Interviewer: The starting design is a 63-residue minibinder against FlgN, a flagellar biosynthesis protein from Dickeya.

The target sequence is MEKLVKLLTQLLITLRDLEAILADEQLLLCAGQIDGVALQVVTDKKNTLLSSLQHLDKIRMQGEKVLRLQAPYQDKPALAELWQQITELGEALRNQNRHNGMLLSYHLDHNEKALAVLKSRHAQTVYGSDGQPRTSSISGRRVSI

The starting binder is VSFLELFLYLKFKVTNYLIGKKIIRNNALDGILIRFGGGGNDDFGDYFRNNFMRAFRRFLRRQ

The predicted pose of the binder on its target:
């Protein structure tokens, strides 16, 4: 049906837009220092495209019920061709998004380790102040490390 | 001394929160993309999803 053809075309365009955004995200996550402002801009664009994808997919599934069609639309060559392009791009984008997710997990793990170090220093400070004035001897302990 | 440590602690806490929100969004996008990119067996996908869940659980535990 012509309406479903237009919908699948828009879905494909939206996936191509997402491809560019995920490439930008990867570059930002691979930089030595993360540009938080730039990454947030990319994230906002990603959220908009995610919402668009969810909306288009919902409408697609409703159109399938009305027309009594099912992906991969083998009996409708125009739909089948579009769906194949969508599936191929979708798989590529899923792989790229998973790689970006691994980069995010790396940064999260790094930050958690830094927090654990700071928490360990806080516990030592509390222990040292537990009723013993040690202002003059603290510097001596630091030298031993 | 303690001001610098407090500043660094807050910086890392905020960074963890922001990264955690981005991981949630990444997982949501993976969920929608799997409906379009139904590739074959993905042992990499299982490994990757498990790493997501580990990082996500770390984020929730830190909150």
């Amino acid at each position: 049906m012509e309406k479903l053809v237009k919908l699948l075309t828009q879905l494909l365009i939206t996936l191509r837009d997402l491809e560019a955004i995920l490439a930008d995200e990867q570059l930002l996550l691979c930089a030595g220092q993360i540009d938080g402002v730039a990454l947030q801009v990319v994230t906002d664009k990603k959220n908009t495209l995610l919402s668009s994808l969810q909306h288009l997919d919902k409408i697609r599934m409703q159109g399938e019920k009305v027309l009594r069609l099912q992906a991969p639309y083998q009996d409708k060559p125009a739909l089948a061709e579009l769906w194949q392009q969508i599936t191929e791009l979708g798989e590529a984008l899923r792989n790229q998004n998973r790689h970006n997710g691994m980069l995010l997990s790396y940064h999260l793990d790094h930050n958690e380790k830094a927090l654990a170090v700071l928490k360990s220093r806080h516990a030592q400070t509390v222990y040292g102040s537990d009723g013993q004035p040690r202002t003059s001897s603290i510097s001596g302990r630091r030298v031993s490390i | 001394v303690s001001f610098l440590e407090l500043f660094l602690y807050l910086k890392f806490k905020v960074t963890n929160y922001l990264i955690g929100k981005k991981i949630i969004r990444n997982n949501a996008l993976d969920g929608i993309l799997i409906r379009f990119g139904g590739g074959g067996n993905d042992d990499f996908g299982d490994y990757f999803r498990n790493n997501f869940m580990r990082a996500f659980r770390r984020f929730l535990r830190r909150q």

How does it sit?

Designer: All structures and binding changes here are computational predictions, not experimental observations. The binder's long first helix lies along the target's helices. Near one end, its Tyr9 and Phe12 meet target Leu115, and in the middle its Ile19 and Ile23 cover target Leu104 and Leu108. Further along, binder Leu29, Ile32, Leu33 and Phe36 occupy a largely nonpolar surface, bordered by salt bridges to target Asp57, Arg94 and Arg98.

Interviewer: The first trial changes binder Ile19 to Val and Arg35 to His. What happens?

Designer: The calculation strongly disfavors it. Ile19 rests against target Leu104, His107 and Leu108, while Arg35 pairs with target Asp57. Valine offers less nonpolar surface, and histidine is shorter than arginine and mostly uncharged. Either could matter, but the variant has no reliable placement from which to read new contacts.

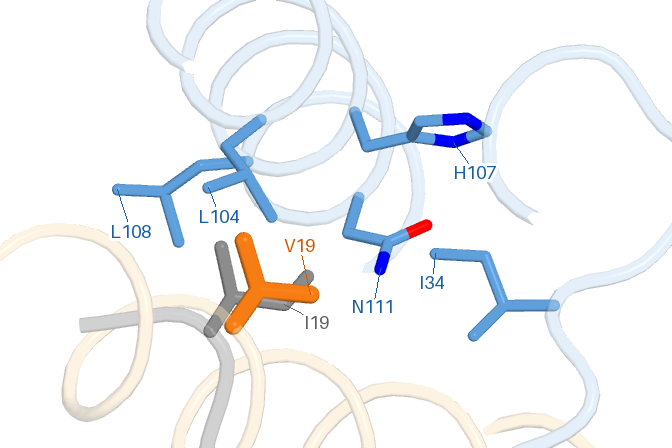
Binder Ile19 to Val, with the old side chain gray, the new one orange, and target residues including Leu104, His107 and Leu108 blue. Each close-up shows one of several predicted models, with close polar atoms joined by dashes; a bond that most other predictions lack is treated as absent in the text.

Interviewer: What about Asn16 to Gln, Ile23 to Glu and Phe36 to Met?

Designer: That is a much poorer predicted binder, and its position is uncertain. Glutamate would bring charge to target Leu104 and Leu108, where Ile23 sits. Methionine removes the ring lying against target Leu11, Trp83 and Ile86. Both are plausible costs, though neither is isolated.

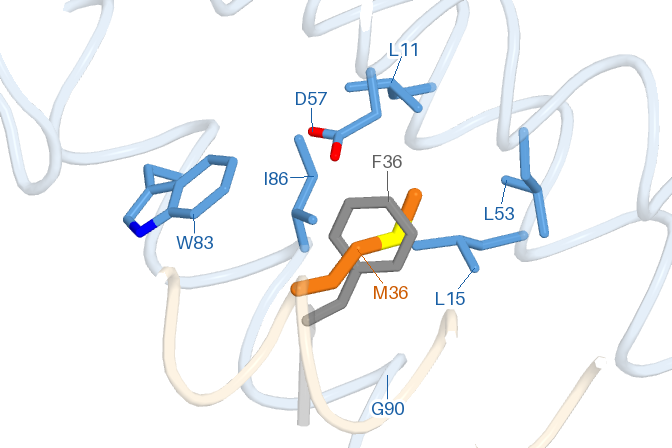
Binder Phe36 to Met, with target Leu11, Asp57, Trp83 and Ile86.

Interviewer: And Phe44 to Met with Phe59 to Tyr?

Designer: Predicted binding is about the same, so the starting design stays. In the binder's loop, position 44 trades contact with target Met102 for a graze of Arg98. On its third helix, Tyr59 settles against target Glu112, which phenylalanine hardly reaches. These look like peripheral adjustments.

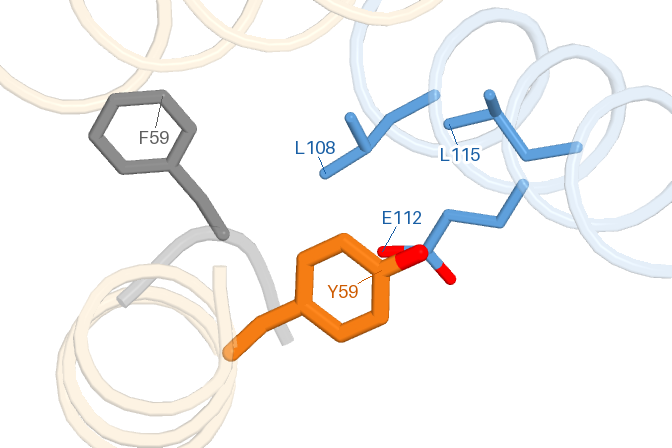
Binder Phe59 to Tyr, with target Leu108, Glu112 and Leu115.

Interviewer: How do Phe12 to Tyr, Leu29 to Gln, Asp30 to Asn and Leu33 to Phe fare?

Designer: This variant is expected to be a weaker binder, and cannot be placed with confidence. Both original leucines touch target Leu18, where glutamine would add polarity and phenylalanine bulk. Asparagine also removes the charge that pairs Asp30 with target Arg94. Any of these might contribute.

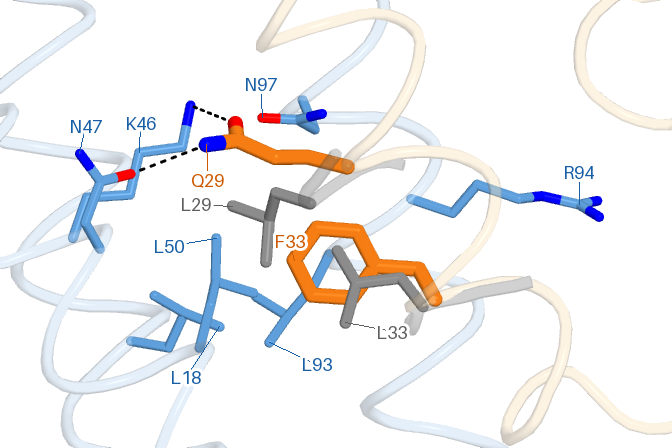
Binder Leu33 to Phe and Leu29 to Gln, with target Leu18, Leu50, Leu93 and Arg94.

Interviewer: What comes of Ile23 to Leu, Asn26 to Met, Leu29 to Gln and Phe36 to His?

Designer: They are heavily disfavored by the calculation, with no dependable structure. Binder Asn26 hydrogen-bonds to target Asn97, and methionine lacks its amide. Positions 29 and 36 also turn polar where they face target leucines, which may be costly because polar groups must shed water to be buried.

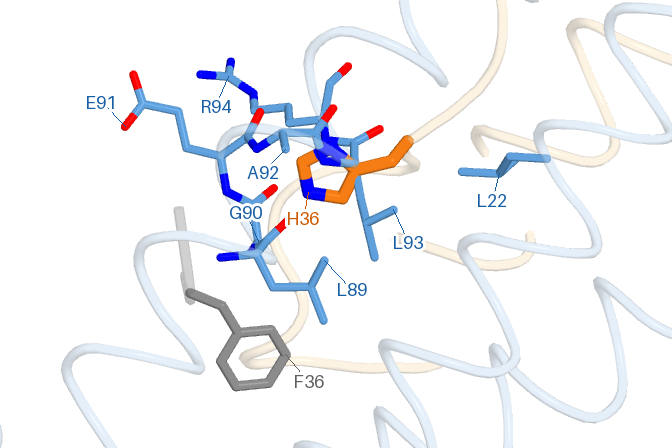
Binder Phe36 to His, laid onto the earlier design's pose, with target Gly90, Leu93 and Arg94.

Interviewer: Suppose the replacements are Asn26 to Ala and Arg35 to Leu.

Designer: A far weaker binder is expected. The pair removes the amide facing target Asn97 and the positive charge facing target Asp57. With the new arrangement uncertain, this trial cannot say which loss matters more.

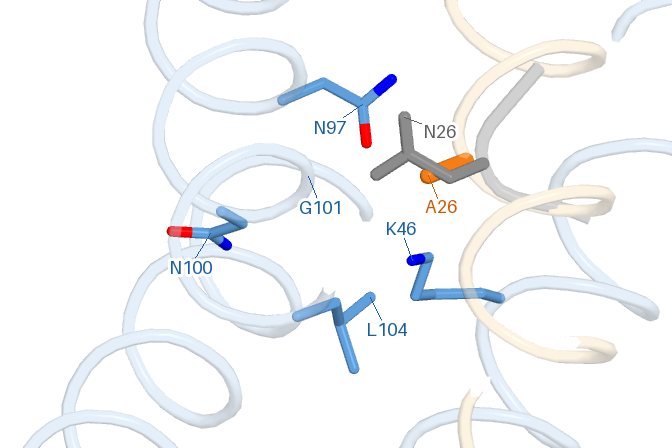
Binder Asn26 to Ala, with target Asn97, Gly101 and Leu104.

Interviewer: And Leu29 to Phe with Leu33 to Ile?

Designer: That makes a poorer predicted binder. Phe29 keeps the leucine's neighbors and adds target Leu22, while Ile33 leaves target Leu18 and picks up Gly90. The contacts alone don't explain the decline. Perhaps the larger ring, or isoleucine's branch close to the backbone, fits less comfortably.

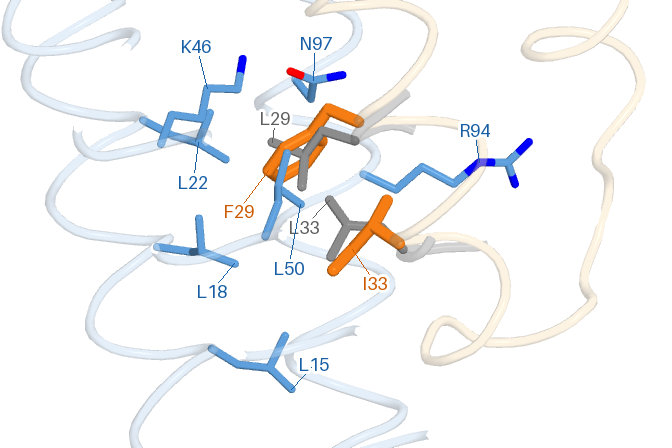
Binder Leu29 to Phe and Leu33 to Ile, with target Leu18, Leu22 and Arg94.

Interviewer: What of Phe12 to Leu, Ile19 to Met, Arg49 to Tyr and Asn51 to Thr?

Designer: The calculation finds little difference, and none is kept. Leu12 exchanges target Leu118 for Asn111. Tyr49 meets target Met102 and removes a positive charge near target Arg94 and Arg98. However, Met19 only brushes the patch that isoleucine covers, so gains and losses may cancel. Position 51 makes no lasting contact either way.

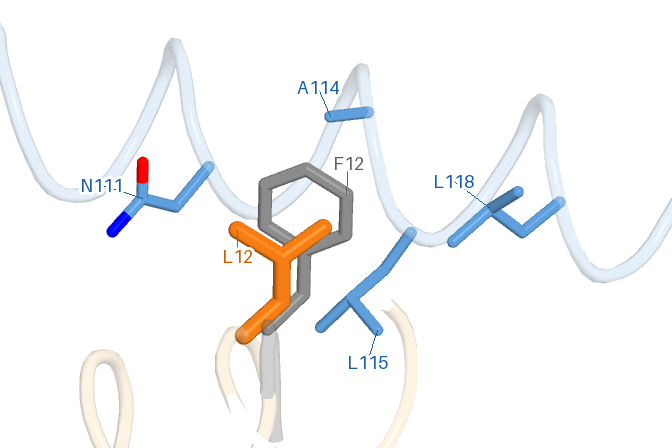
Binder Phe12 to Leu, with target Asn111, Ala114, Leu115 and Leu118.

Interviewer: How about Ile19 to Glu, Leu33 to Glu, Arg35 to Leu and Asp42 to Val?

Designer: The result is a far poorer predicted binder, without a trustworthy placement. The glutamates would put charge against target leucines, while the other replacements remove salt bridges to target Asp57, Arg94 and Arg98. The chemistry seems mismatched in both directions.

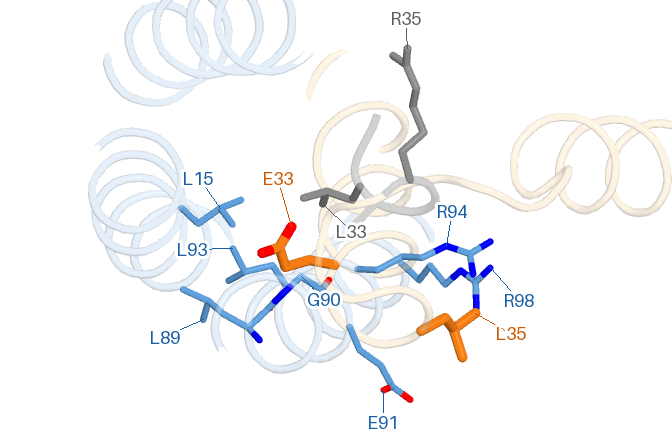
Binder Leu33 to Glu and Arg35 to Leu, laid onto the earlier design's pose, with target Leu15, Leu93 and Arg94.

Interviewer: What does Ala28 to Gly with Asp42 to Tyr do?

Designer: It is strongly disfavored by the calculation, and the binding geometry is unresolved. Ala28 only skims target Leu50, but glycine could loosen the binder's helix. In the loop, tyrosine cannot supply the negative charge that Asp42 offers target Arg94 and Arg98.

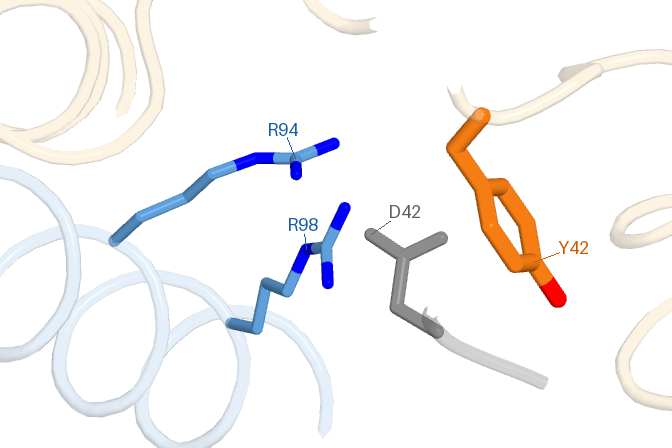
Binder Asp42 to Tyr, laid onto the earlier design's pose, with target Arg94 and Arg98.

Interviewer: And Phe12 to Leu with Asn16 to Tyr?

Designer: This is expected to be a stronger binder, and becomes the best design so far. Leu12 keeps target Ala114 and Leu115, gives up Leu118, and makes a backbone hydrogen bond with Asn111. Tyr16 retains target Leu108 and extends to Glu112. That longer reach may help, though the credit belongs to the pair.

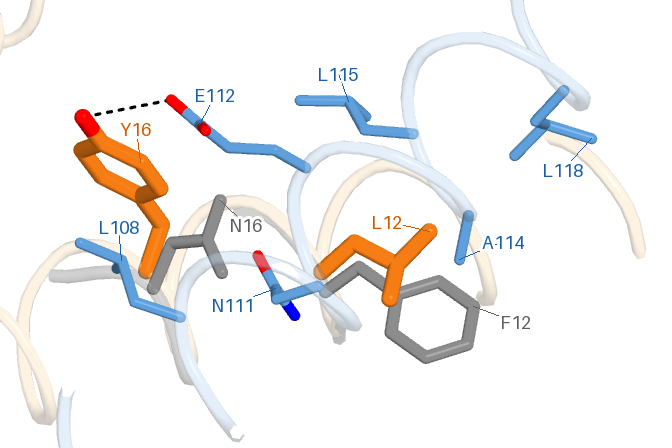
Binder Phe12 to Leu and Asn16 to Tyr, with target Leu108, Asn111, Glu112 and Leu115.

Interviewer: On that design, what about Glu5 to Arg and Leu33 to Phe?

Designer: A much weaker binder is expected, with no reliable placement. Glu5 forms a salt bridge with target Arg121, so reversing its charge could turn attraction into repulsion. Phenylalanine may also crowd the space Leu33 fills among target Leu18, Leu93 and Arg94.

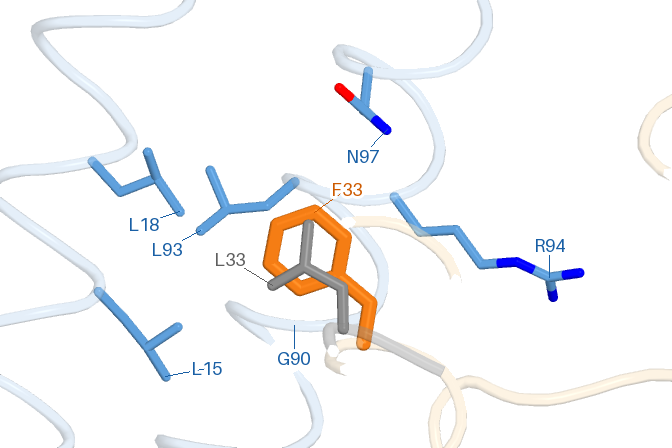
Binder Leu33 to Phe, with target Leu18, Leu93 and Arg94.

Interviewer: How do Lys22 to Ala, Asn26 to Ala, Leu29 to Ile and Ala55 to Glu compare?

Designer: They leave predicted binding essentially level and are not carried forward. Ala22 keeps target Leu39 and Leu104, Ile29 loses target Leu50, and Glu55 approaches the like charge of target Glu112. Ala26 retains only a backbone hydrogen bond to target Asn97, suggesting that the binder's amide is dispensable in this combination.

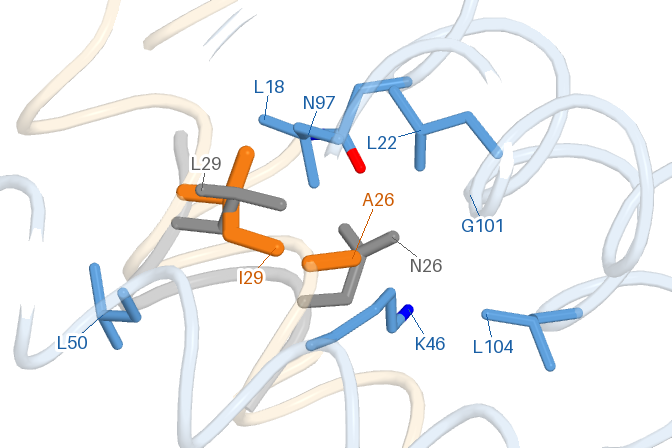
Binder Leu29 to Ile and Asn26 to Ala, with target Leu18, Lys46 and Asn97.

Interviewer: What happens with Tyr16 to Lys, Lys22 to Ala and Phe44 to Ile?

Designer: The calculation favors them, and all three join the best design so far. Lys16 still lies along target Leu108 and Glu112, and now forms a salt bridge with the glutamate. Ala22 gives up target Gln40 and Thr43 but keeps Leu39 and Leu104. Ile44 reaches target Arg98, whereas Phe44 has no steady partner in the preceding design. The salt bridge is a plausible contributor, but is not tested alone.

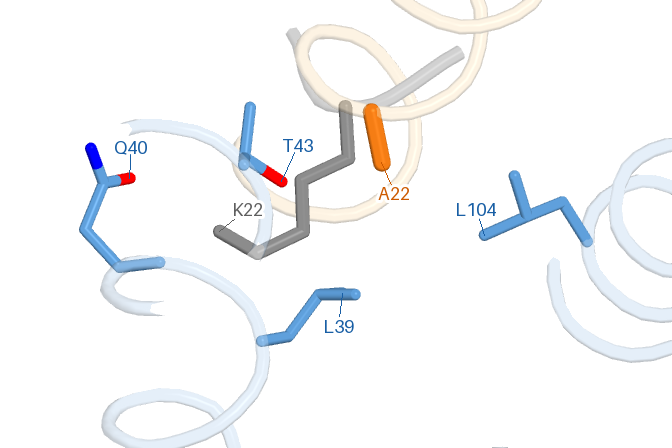
Binder Lys22 to Ala, with target Leu39, Gln40, Thr43 and Leu104.

Interviewer: And Arg25 to Met, Ile32 to Met, Phe36 to Ile and Gly37 to Ile?

Designer: Together they give a better predicted binder, now the best design so far. Met25 loses arginine's hydrogen bond to target Asn47 but lies along Thr43, Lys46 and Asn47. Met32 keeps target Leu50, Leu53 and Gln54 and adds Asp57. Ile36 leaves the ring's site by target Trp83 for Leu53, while Ile37 covers target Gly90 and Glu91, where glycine offers almost nothing. The binder also shifts, and its Gly39 backbone hydrogen-bonds to target Arg60. Packing spread along the helix may outweigh the lost ring.

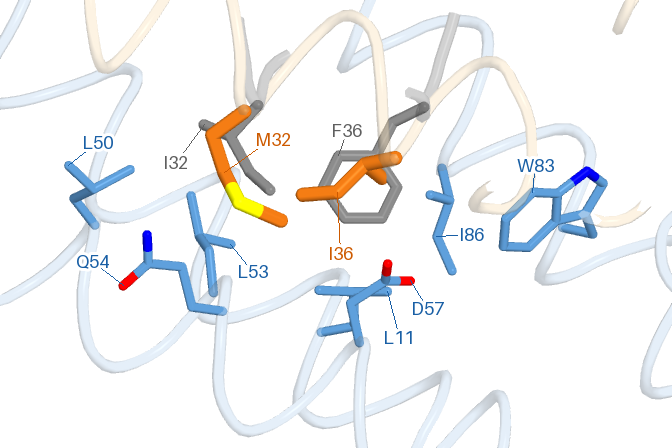
Binder Phe36 to Ile and Ile32 to Met, with target Leu50, Leu53, Asp57 and Trp83.

Interviewer: What about Thr15 to Met, Ile19 to Leu and Ile34 to Tyr?

Designer: The calculation has no clear preference, so they are set aside. Met15 gains contact with the target's own Ile34 and sits closer to its Asn111. Leu19 swaps target Leu104 for Leu39, and Tyr34 rests on target Arg94 as isoleucine does. The extra bulk brings no evident net benefit.

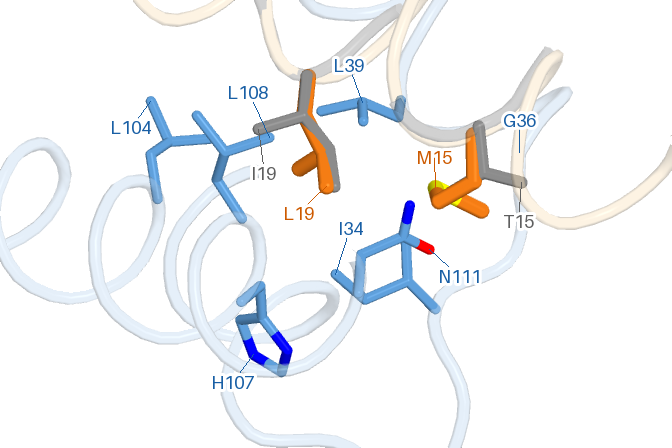
Binder Ile19 to Leu and Thr15 to Met, with target Ile34, Leu39, Leu104 and Asn111.

Interviewer: How about Lys16 to Arg, Ile19 to Leu and Leu29 to Ile?

Designer: Expected binding hardly moves, and the best design so far stands. Arg16 loses the salt bridge to target Glu112 and meets Leu115 instead. Leu19 again reaches target Leu39, while Ile29 adds target Lys46 and Leu50. The added packing may offset the lost charge pair.

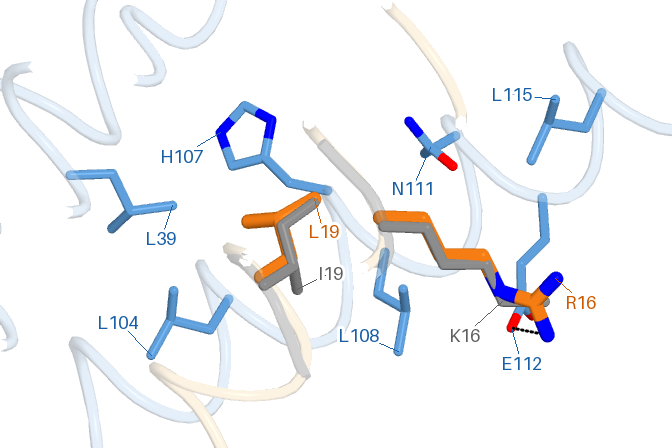
Binder Ile19 to Leu and Lys16 to Arg, with target Leu39, Leu108, Glu112 and Leu115.

Interviewer: And binder Leu18 to Val, Lys21 to Ile and Met25 to Gly?

Designer: That is a comparable predicted binder, and it is not adopted. Val18 trades target Gly36 for Leu39 while keeping Gln40, and position 21 stays marginal. Gly25 loses nearly all of methionine's contact with target Thr43, Lys46 and Asn47, so that packing may contribute little.

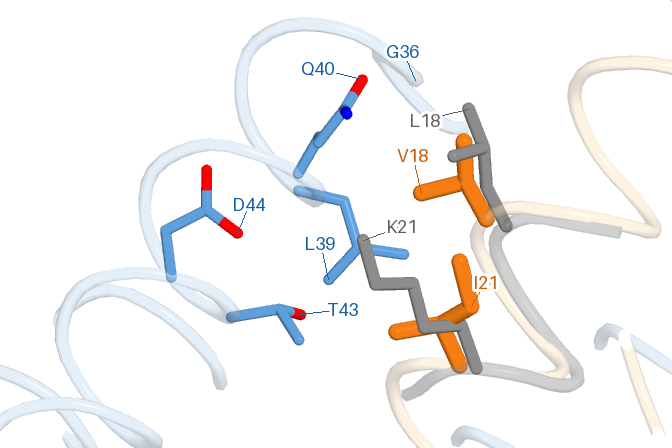
Binder Leu18 to Val and Lys21 to Ile, with target Gly36, Leu39, Gln40 and Thr43.

Interviewer: Which design is best overall?

Designer: It carries Phe12 to Leu, Asn16 to Lys, Lys22 to Ala, Arg25 to Met, Ile32 to Met, Phe36 to Ile, Gly37 to Ile and Phe44 to Ile. It is a far better predicted binder than the start, with a confidently modelled interface.

Its sequence is VSFLELFLYLKLKVTKYLIGKAIIMNNALDGMLIRIIGGGNDDIGDYFRNNFMRAFRRFLRRQ

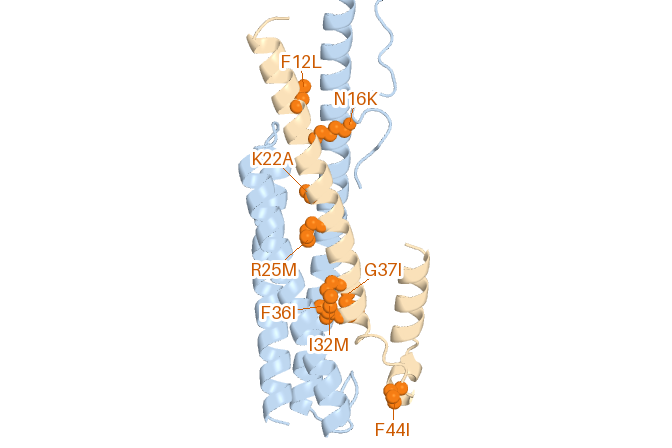
The whole final complex, with the target pale blue, the binder pale orange, and side chains that differ from the start as orange spheres.

Interviewer: What does this target want from a binder?

Designer: The predictions favor a long helix with a mostly aliphatic face, though every trial combines replacements, so individual preferences are inferred. Binder Leu12 meets target Ala114 and Leu115, while binder Ile19, Ala22 and Ile23 surround target Leu104. Binder Leu29 and Leu33 meet target Leu18 and Leu93 respectively, and binder Met32, Ile36 and Ile37 extend the packing to the helix end.

Around that face, the predictions favor complementary charges: binder Glu5 with target Arg121, binder Lys16 with target Glu112, and binder Asp30 with target Arg94. Binder Asn26 hydrogen-bonds to target Asn97, although alanine is tolerated in one combination. Binder positions 18, 21 and 25 appear forgiving.

Every trial replacing binder Leu33, Arg35 or Asp42 is disfavored, so those residues merit caution, even though the latter two make no steady contact in the final complex. Above all, the predictions favor keeping charged or polar side chains out of binder positions 19, 23, 29 and 33, and avoiding aromatic bulk at 29 and 33.